Design review: a nanobody against a Thermoflavifilum histidine kinase

The target was a histidine kinase from Thermoflavifilum, in a sequence that may be only one domain of the protein: MEPNKPQVGQSRPLDLLGKRALIAEQQKLASEISRLKLVLQAHAHDPLRDYILTELCVLEEELVQIEYALQQGDPS
The starting nanobody, numbered sequentially along the chain: QVQLQESGGGLVQPGGSLRLSCAASGTDFGGNLVGWYRQAPGKERELVASINYSRSPYYAESVEGRFTISRDNVKNTLYLQMNSLKPEDTAMYYCRDEFYGSWGQGTQVTVSS

Backbone model:
Amino acid sequence: MEPNKPQVGQSRPLDLLGKRALIAEQQKLASEISRLKLVLQAHAHDPLRDYILTELCVLEEELVQIEYALQQGDPS
Amino acid sequence: QVQLQESGGGLVQPGGSLRLSCAASGTDFGGNLVGWYRQAPGKERELVASINYSRSPYYAESVEGRFTISRDNVKNTLYLQMNSLKPEDTAMYYCRDEFYGSWGQGTQVTVSS
């Protein structure tokens, strides 16, 4: 069940340009996440640890939203 | 790999301001976590501020509210605006790219009356 404000009249498929833009953003976020995970190991016991973990949570949630949008635009 | 060059240090009176710059070359910061550290005589190098791309920055408690980190991704340059400087801010300041583990050569900041 979708949330309270459905994209119901908005089931318009992504066009090629919109899909390419989402794929580019997906690649950017995946790269940022990978780099931060490597940096986190060097800061396991200092003040940047909590900062990096917070940034990772934000980025991973954004990535989930993009992946969901790509599935909606290309059900094939 | 990235090469880092700091500049903008100098001698300033307490309460004064300085703006440090760190130019990156070889490759860009690339969305890496980057930041500023400082080392005072006889002390270990300590973290001052960091920023992940253009997101919310981190600041050490001792500089919060007085220092501002920012970056210009077009010029591939990291900045540290230092206001309300105190004698205890006297140190060699280093730029670091946390992904590559790279350091610059440092720029001296001296706060003295």
Every structure and binding outcome described here was computed, not measured at the bench, and none should be taken as an experimental result.

The first variant was Arg55Val, in the second binding loop (CDR2). In the parent sequence, Arg55 packed against the target's Glu55 and Leu59 and formed a salt bridge with its Glu62. Logged Arg55Val: predicted affinity for the target worsened. The model gave no placement of Val55 that could be trusted, so its new contacts are unknown. The likely reason is lost charge, since valine cannot form a salt bridge with Glu62.

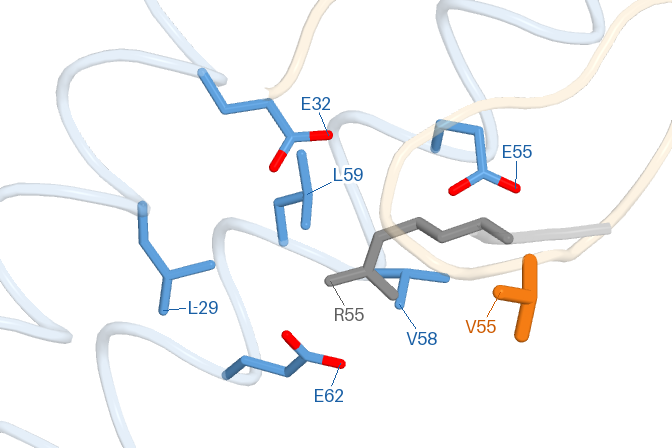
Close-up of Arg55Val, with the old side chain in gray, the new one in orange and target residues including Glu32, Glu55, Leu59 and Glu62 in blue. The close-ups each come from a single predicted structure, whose polar contacts are dashed; a bond that most other predictions lack is treated as absent in the text.

The next variant joined Asn52Gly + Tyr58Arg, both in CDR2. Asn52 had packed on the target's Leu36 and Tyr51, with a backbone hydrogen bond to Tyr51. Tyr58 had lain against Pro47, Leu48 and Tyr51. The pair appeared detrimental to binding in the prediction. Neither new residue could be placed reliably. Glycine has no side chain to pack with and arginine is not aromatic, so a loss of contact surface probably contributed, though the two mutations cannot be separated.

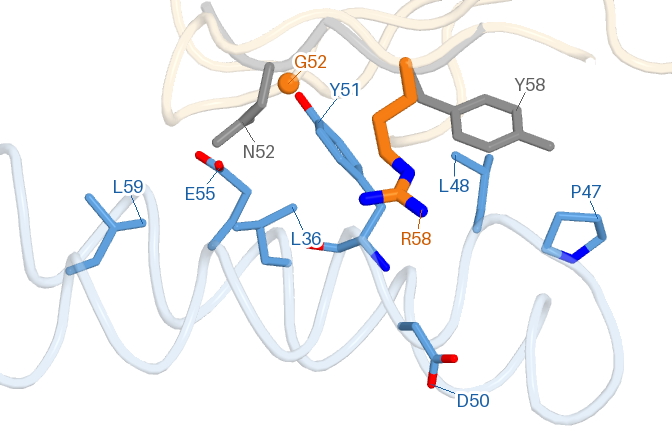
Close-up of Asn52Gly + Tyr58Arg, laid onto the earlier design's pose, near target residues Leu36, Pro47, Leu48 and Tyr51.

Ser50Trp + Asn52Leu also fell in CDR2. Ser50 had made only marginal contact with the target's Leu48 and Tyr51, while Asn52 made the contacts with Leu36 and Tyr51 already described. Benchmarked against the parent sequence, this variant was predicted to rank lower for binding. The pose around both new residues was uncertain. One plausible reason is size: tryptophan is far bulkier than serine and may not have fitted so close to the target.

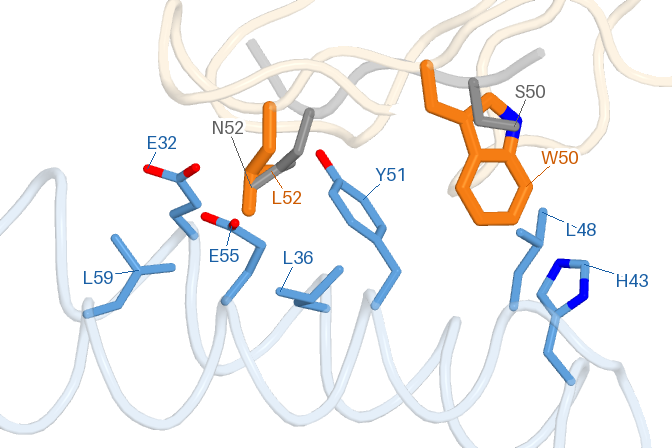
Close-up of Ser50Trp + Asn52Leu, near target residues Leu36, Leu48, Tyr51 and Glu55.

Attention then moved to the first binding loop (CDR1) with Asn32Tyr + Leu33Arg. Asn32 had hydrogen-bonded to the target's Arg35, and Leu33 had packed on Leu36, Tyr51 and Ile52. For this pair, the model expected binding to fall. It could not settle where either new side chain went. Arginine probably suited position 33 poorly, because it put a charge where leucine had met largely nonpolar side chains, but the share owed to Asn32Tyr is unknown.

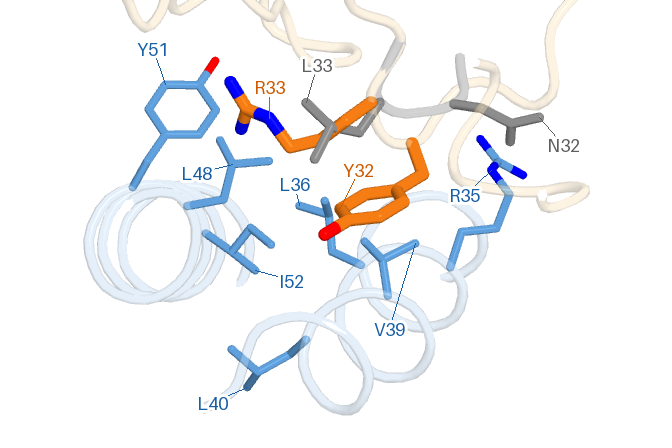
Close-up of Asn32Tyr + Leu33Arg, laid onto the earlier design's pose, near target residues Arg35, Leu36, Tyr51 and Ile52.

Leu33Ile + Phe99Met made gentler changes, one in CDR1 and one in the third loop (CDR3). Leu33 had the packing just described, and Phe99 lay against the target's Arg35 and Val39. Per the model, the pair probably impaired recognition of the target. No dependable contacts emerged for either replacement. Both new residues are still hydrophobic, so the cause may lie in shape, including the loss of phenylalanine's aromatic ring, but the contacts do not settle it.

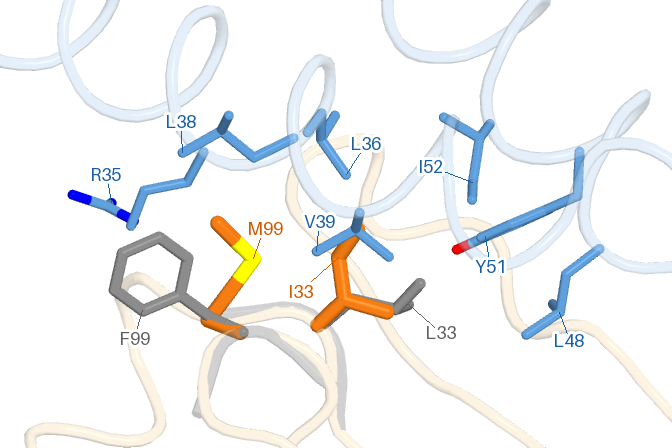
Close-up of Leu33Ile + Phe99Met, laid onto the earlier design's pose, near target residues Arg35, Leu36, Val39 and Tyr51.

Ser54Arg + Arg55Val returned to CDR2 and combined the earlier valine with a new arginine next door. Ser54 had no steady contact with the target, and Arg55 still held its salt bridge with Glu62. In the modelled complex, the target associated with this variant more readily than with the parent sequence. Both mutations were carried forward.

Arg54 now formed salt bridges with the target's Glu32 and Glu62, packed on Val58, Leu59 and Glu62, and made a backbone hydrogen bond to Glu55. Val55 packed on Tyr51, Thr54 and Glu55, with backbone hydrogen bonds to Tyr51 and Glu55, and binder residue Tyr53 gained a backbone hydrogen bond to Glu55. Since Arg55Val alone had been predicted to weaken binding, the added arginine appears to have made the difference, probably by placing positive charge between two acidic residues.

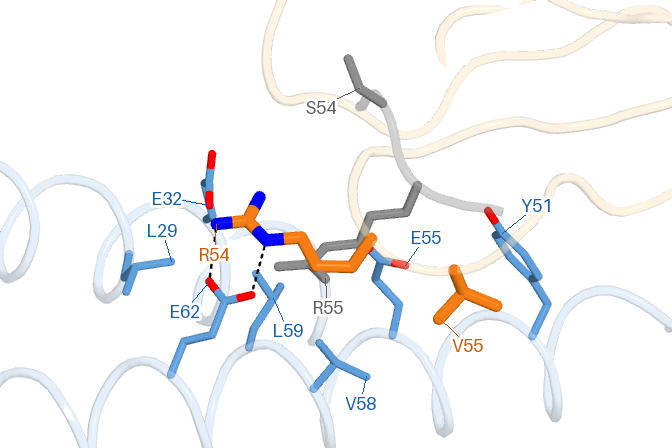
Close-up of Ser54Arg + Arg55Val, with the old binder laid onto the new pose, near target residues Glu32, Tyr51, Glu55 and Glu62.

Asn32Trp + Arg54Met tested CDR1 and CDR2 together. Asn32 was still hydrogen-bonded to the target's Arg35, and Arg54 held its salt bridges with Glu32 and Glu62. Logged Asn32Trp + Arg54Met: predicted affinity for the target worsened by a large margin. Neither new side chain had a reliable position. Methionine carries no charge and could not replace the salt bridges, which probably accounts for part of the drop; the tryptophan's share cannot be isolated.

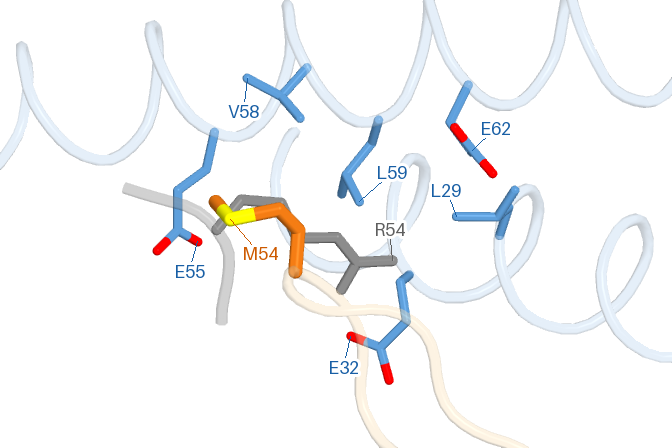
Close-up of Arg54Met, near target residues Glu32, Glu55, Val58, Leu59 and Glu62.

Arg54Tyr then changed that CDR2 position on its own, putting the same salt bridges and the packing on Val58, Leu59 and Glu62 at stake. In the prediction it appeared strongly detrimental to binding. The model found no trustworthy position for Tyr54. Tyrosine is large enough to pack but is neutral, so the result suggests that bulk could not stand in for positive charge here.

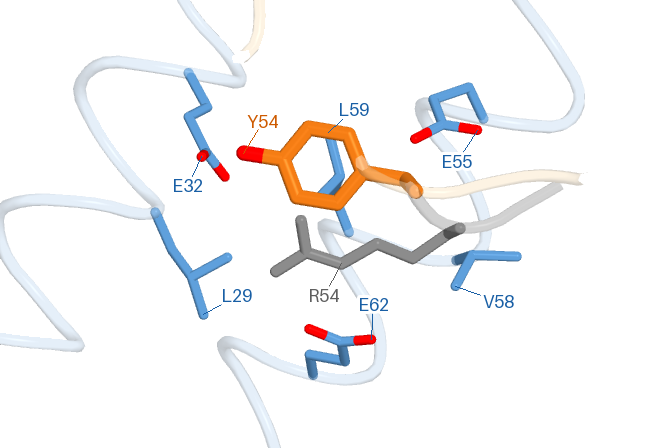
Close-up of Arg54Tyr, laid onto the earlier design's pose, near target residues Glu32, Glu55, Leu59 and Glu62.

Asn52Ala + Pro57Gly came next, again in CDR2. By this stage Asn52 packed on the target's Glu55 and kept its backbone hydrogen bond to Tyr51, while Pro57 only grazed Tyr51. Benchmarked against the parent sequence, the variant was predicted to rank higher for binding, and both mutations were kept.

Ala52 preserved the backbone hydrogen bond and packed on Tyr51 and Glu55, and Gly57 touched Tyr51 as lightly as proline had. Nearby, the binder's Tyr53 gained packing on Glu32, Leu36 and Leu59. The smaller alanine may have let the loop settle closer, but credit cannot be divided between the two mutations.

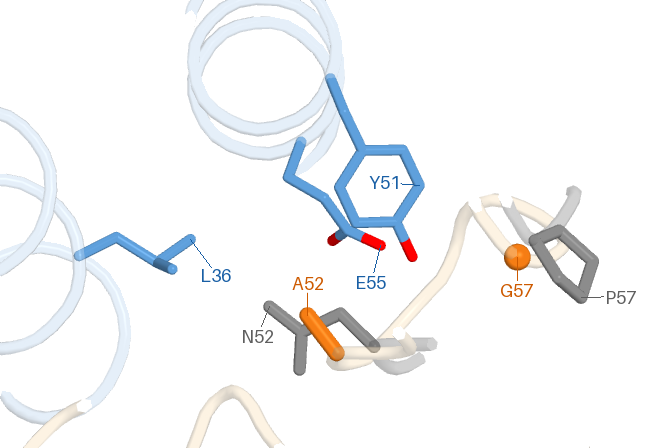
Close-up of Asn52Ala + Pro57Gly, near target residues Leu36, Tyr51 and Glu55.

Ser50Tyr + Tyr53Arg followed. Ser50 packed on the target's Leu48; Tyr53 had the packing just described and a backbone hydrogen bond to Glu55. For this pair, the model expected binding to fall.

Tyr50 still packed on Leu48. Arg53 kept its backbone hydrogen bond and formed salt bridges with Glu25 and Glu32, but it sat near the like-charged Lys28 and no longer packed on Leu36 or Leu59. Ser56 gained a backbone hydrogen bond to Tyr51, while Arg54 lost its salt bridge with Glu32. The second arginine probably competed with the first for the same acidic residue.

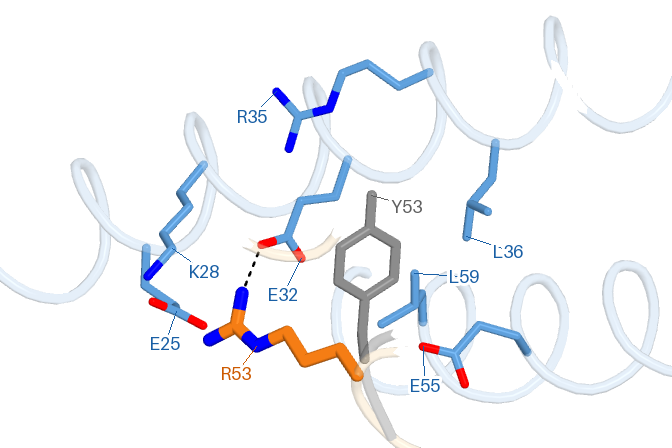
Close-up of Tyr53Arg, near target residues Glu25, Lys28, Glu32, Leu36 and Leu59.

Leu33Arg + Val55Arg changed CDR1 and CDR2. Leu33 packed on the target's Tyr51 and Ile52, and Val55 had its packing and backbone hydrogen bonds around Tyr51 and Glu55. Per the model, the pair probably impaired recognition of the target severely. Neither arginine could be positioned with confidence. A charge in place of Leu33's nonpolar side chain is again a plausible cause, but Val55Arg may have contributed.

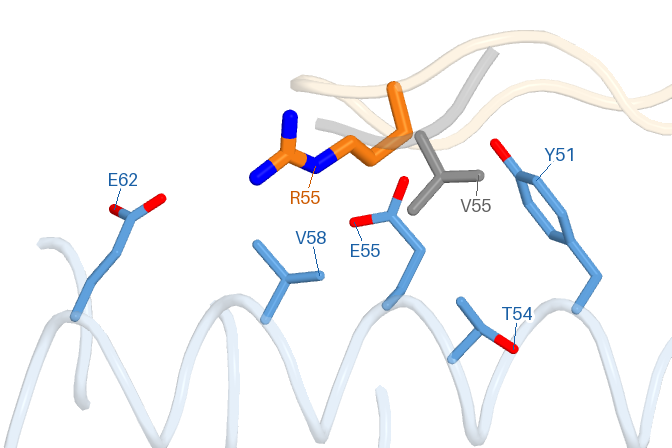
Close-up of Val55Arg, laid onto the earlier design's pose, near target residues Tyr51, Thr54, Glu55 and Glu62.

Arg54Tyr + Val55Arg moved the arginine back to its original position. Arg54 had salt bridges with the target's Glu25, Glu32 and Glu62, and Val55 had the contacts noted above. In the modelled complex, the target associated with this variant less readily than with the parent sequence.

Tyr54 found no steady partner on the target, and Arg55 packed on Glu55 without forming a salt bridge. Tyr53 lost its packing on Leu36 and its backbone hydrogen bond to Glu55, although Ser56 gained one to Tyr51. The missing salt bridges are the likeliest reason.

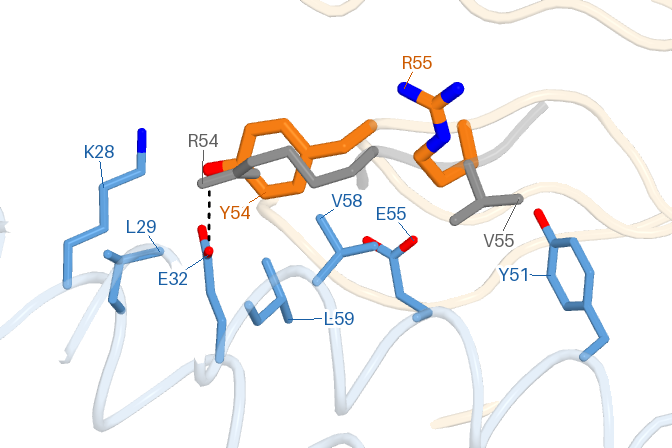
Close-up of Arg54Tyr + Val55Arg, near target residues Glu32, Tyr51, Glu55, Val58 and Leu59.

Ser50Val + Gly57Leu altered two CDR2 positions with modest roles: Ser50 packed on the target's Leu48, and Gly57 brushed Tyr51. Logged Ser50Val + Gly57Leu: predicted affinity for the target worsened greatly. The model could not place either residue dependably. Both mutations added bulk, which may have disturbed the loop, but the small contacts lost do not explain so large a fall.

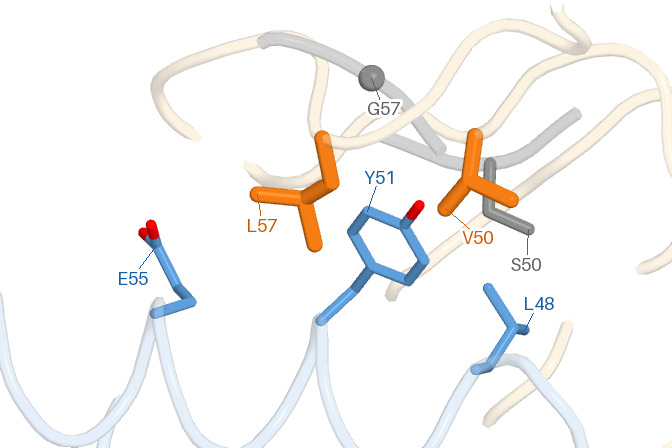
Close-up of Ser50Val + Gly57Leu, near target residues Leu48, Tyr51 and Glu55.

Tyr53Arg + Tyr100Thr paired a CDR2 mutation with one in CDR3. Tyr53 packed on the target's Glu32, Leu36 and Leu59 and had a backbone hydrogen bond to Glu55; Tyr100 had no steady contact. The pair appeared detrimental to binding in the prediction.

Arg53 formed a salt bridge with Glu32 and kept its backbone hydrogen bond, while Thr100 made no steady contact either. Phe99 gained packing on Leu36, Arg54 gained packing on Glu55, and Ser56 gained a backbone hydrogen bond to Tyr51. Against that, Ser50 lost Leu48 and Arg54 again lost its salt bridge with Glu32. Competition between neighbouring arginines fits this result too.

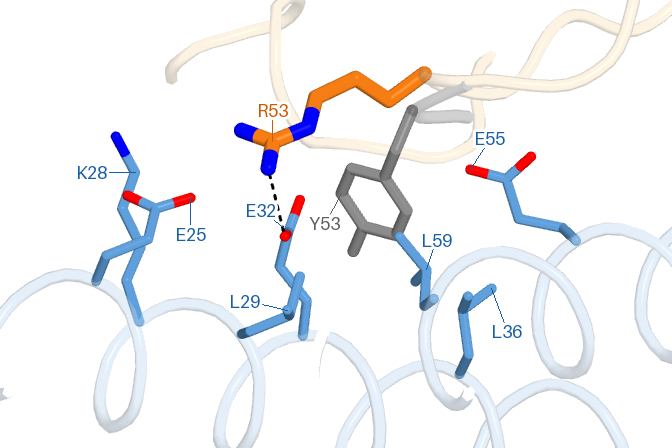
Close-up of Tyr53Arg, near target residues Glu25, Glu32, Leu36, Glu55 and Leu59.

Leu33Arg + Val55Pro again changed CDR1 and CDR2 together. Leu33 packed on the target's Tyr51 and Ile52; Val55 packed on Tyr51, Thr54 and Glu55 and made backbone hydrogen bonds to Tyr51 and Glu55. Benchmarked against the parent sequence, this variant was predicted to rank far lower for binding. Both replacements lacked a reliable pose. Proline restricts the backbone, which may have disrupted those hydrogen bonds, but the effect cannot be separated from that of Leu33Arg.

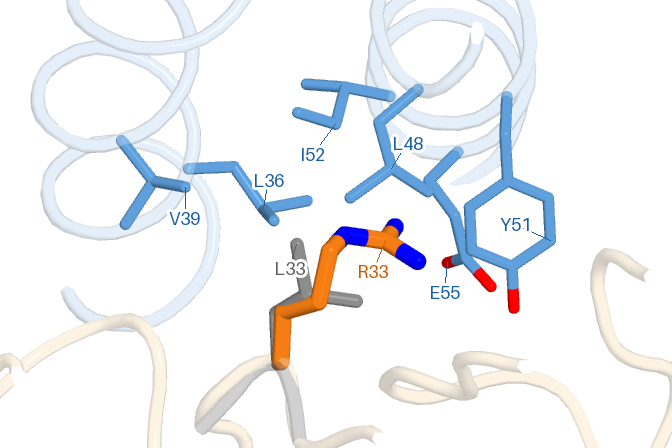
Close-up of Leu33Arg, laid onto the earlier design's pose, near target residues Leu36, Leu48, Tyr51 and Ile52.

Tyr53Ser changed one CDR2 residue, whose tyrosine packed on the target's Glu32, Leu36 and Leu59 and made a backbone hydrogen bond to Glu55. For Tyr53Ser, the model expected binding to rise, and the mutation was carried forward.

Ser53 kept the backbone hydrogen bond and added one from its side chain, also to Glu55. Arg54 gained packing on Glu55, and Ser56 gained a backbone hydrogen bond to Tyr51. Serine is small, polar and uncharged, so it could probably bond to Glu55 without competing with Arg54 for the acidic residues.

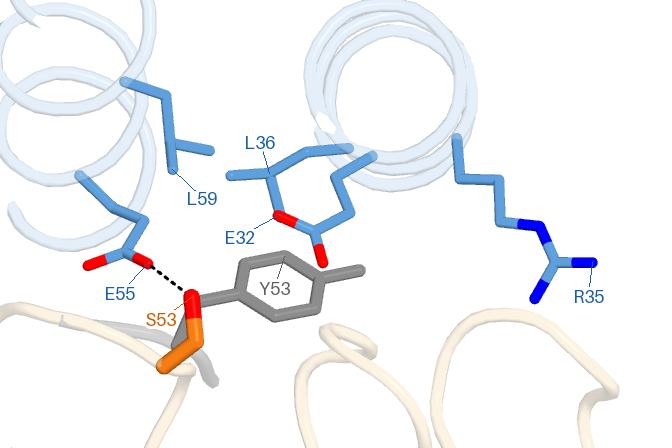
Close-up of Tyr53Ser, near target residues Glu32, Leu36, Glu55 and Leu59.

That last variant was the overall best, predicted to bind far better than the starting design. It carried Asn52Ala + Tyr53Ser + Ser54Arg + Arg55Val + Pro57Gly: QVQLQESGGGLVQPGGSLRLSCAASGTDFGGNLVGWYRQAPGKERELVASIASRVSGYYAESVEGRFTISRDNVKNTLYLQMNSLKPEDTAMYYCRDEFYGSWGQGTQVTVSS

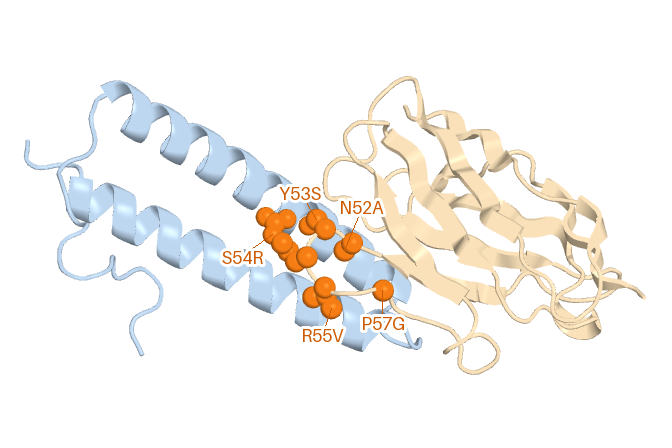
The whole final complex, with the target in pale blue, the binder in pale orange and the side chains that differ from the start shown as orange spheres.

Taken together, the predictions favor a CDR2 loop built around one well-placed positive charge. Position 54 wants arginine, reaching the target's Glu32 and Glu62; neutral replacements there were predicted to cost binding, heavily so for tyrosine alone. Position 55 suits valine once Arg54 is present, and its backbone hydrogen bonds to Tyr51 and Glu55 argue for caution with proline. Position 53 favors small, polar serine over tyrosine, and a second arginine there is best avoided, though it was tried only in pairs.

Alanine at 52 and glycine at 57 were favored together, so their separate value is unknown. Bulkier residues at 50 accompanied losses each time, always alongside another mutation, so serine remains the safer choice. Outside CDR2, the evidence also comes only from pairs. It supports keeping Asn32 for its hydrogen bond to Arg35, Leu33 as a nonpolar contact for Tyr51 and Ile52, Tyr58 against Pro47, Leu48 and Tyr51, and Phe99 against Arg35 and Val39. Arginine at position 33 looks especially unpromising. Leu47, which packs on Leu48, and Glu98, which packs on Val39 and hydrogen-bonds to His43, were never varied; they are reasonable to keep, but their importance is untested.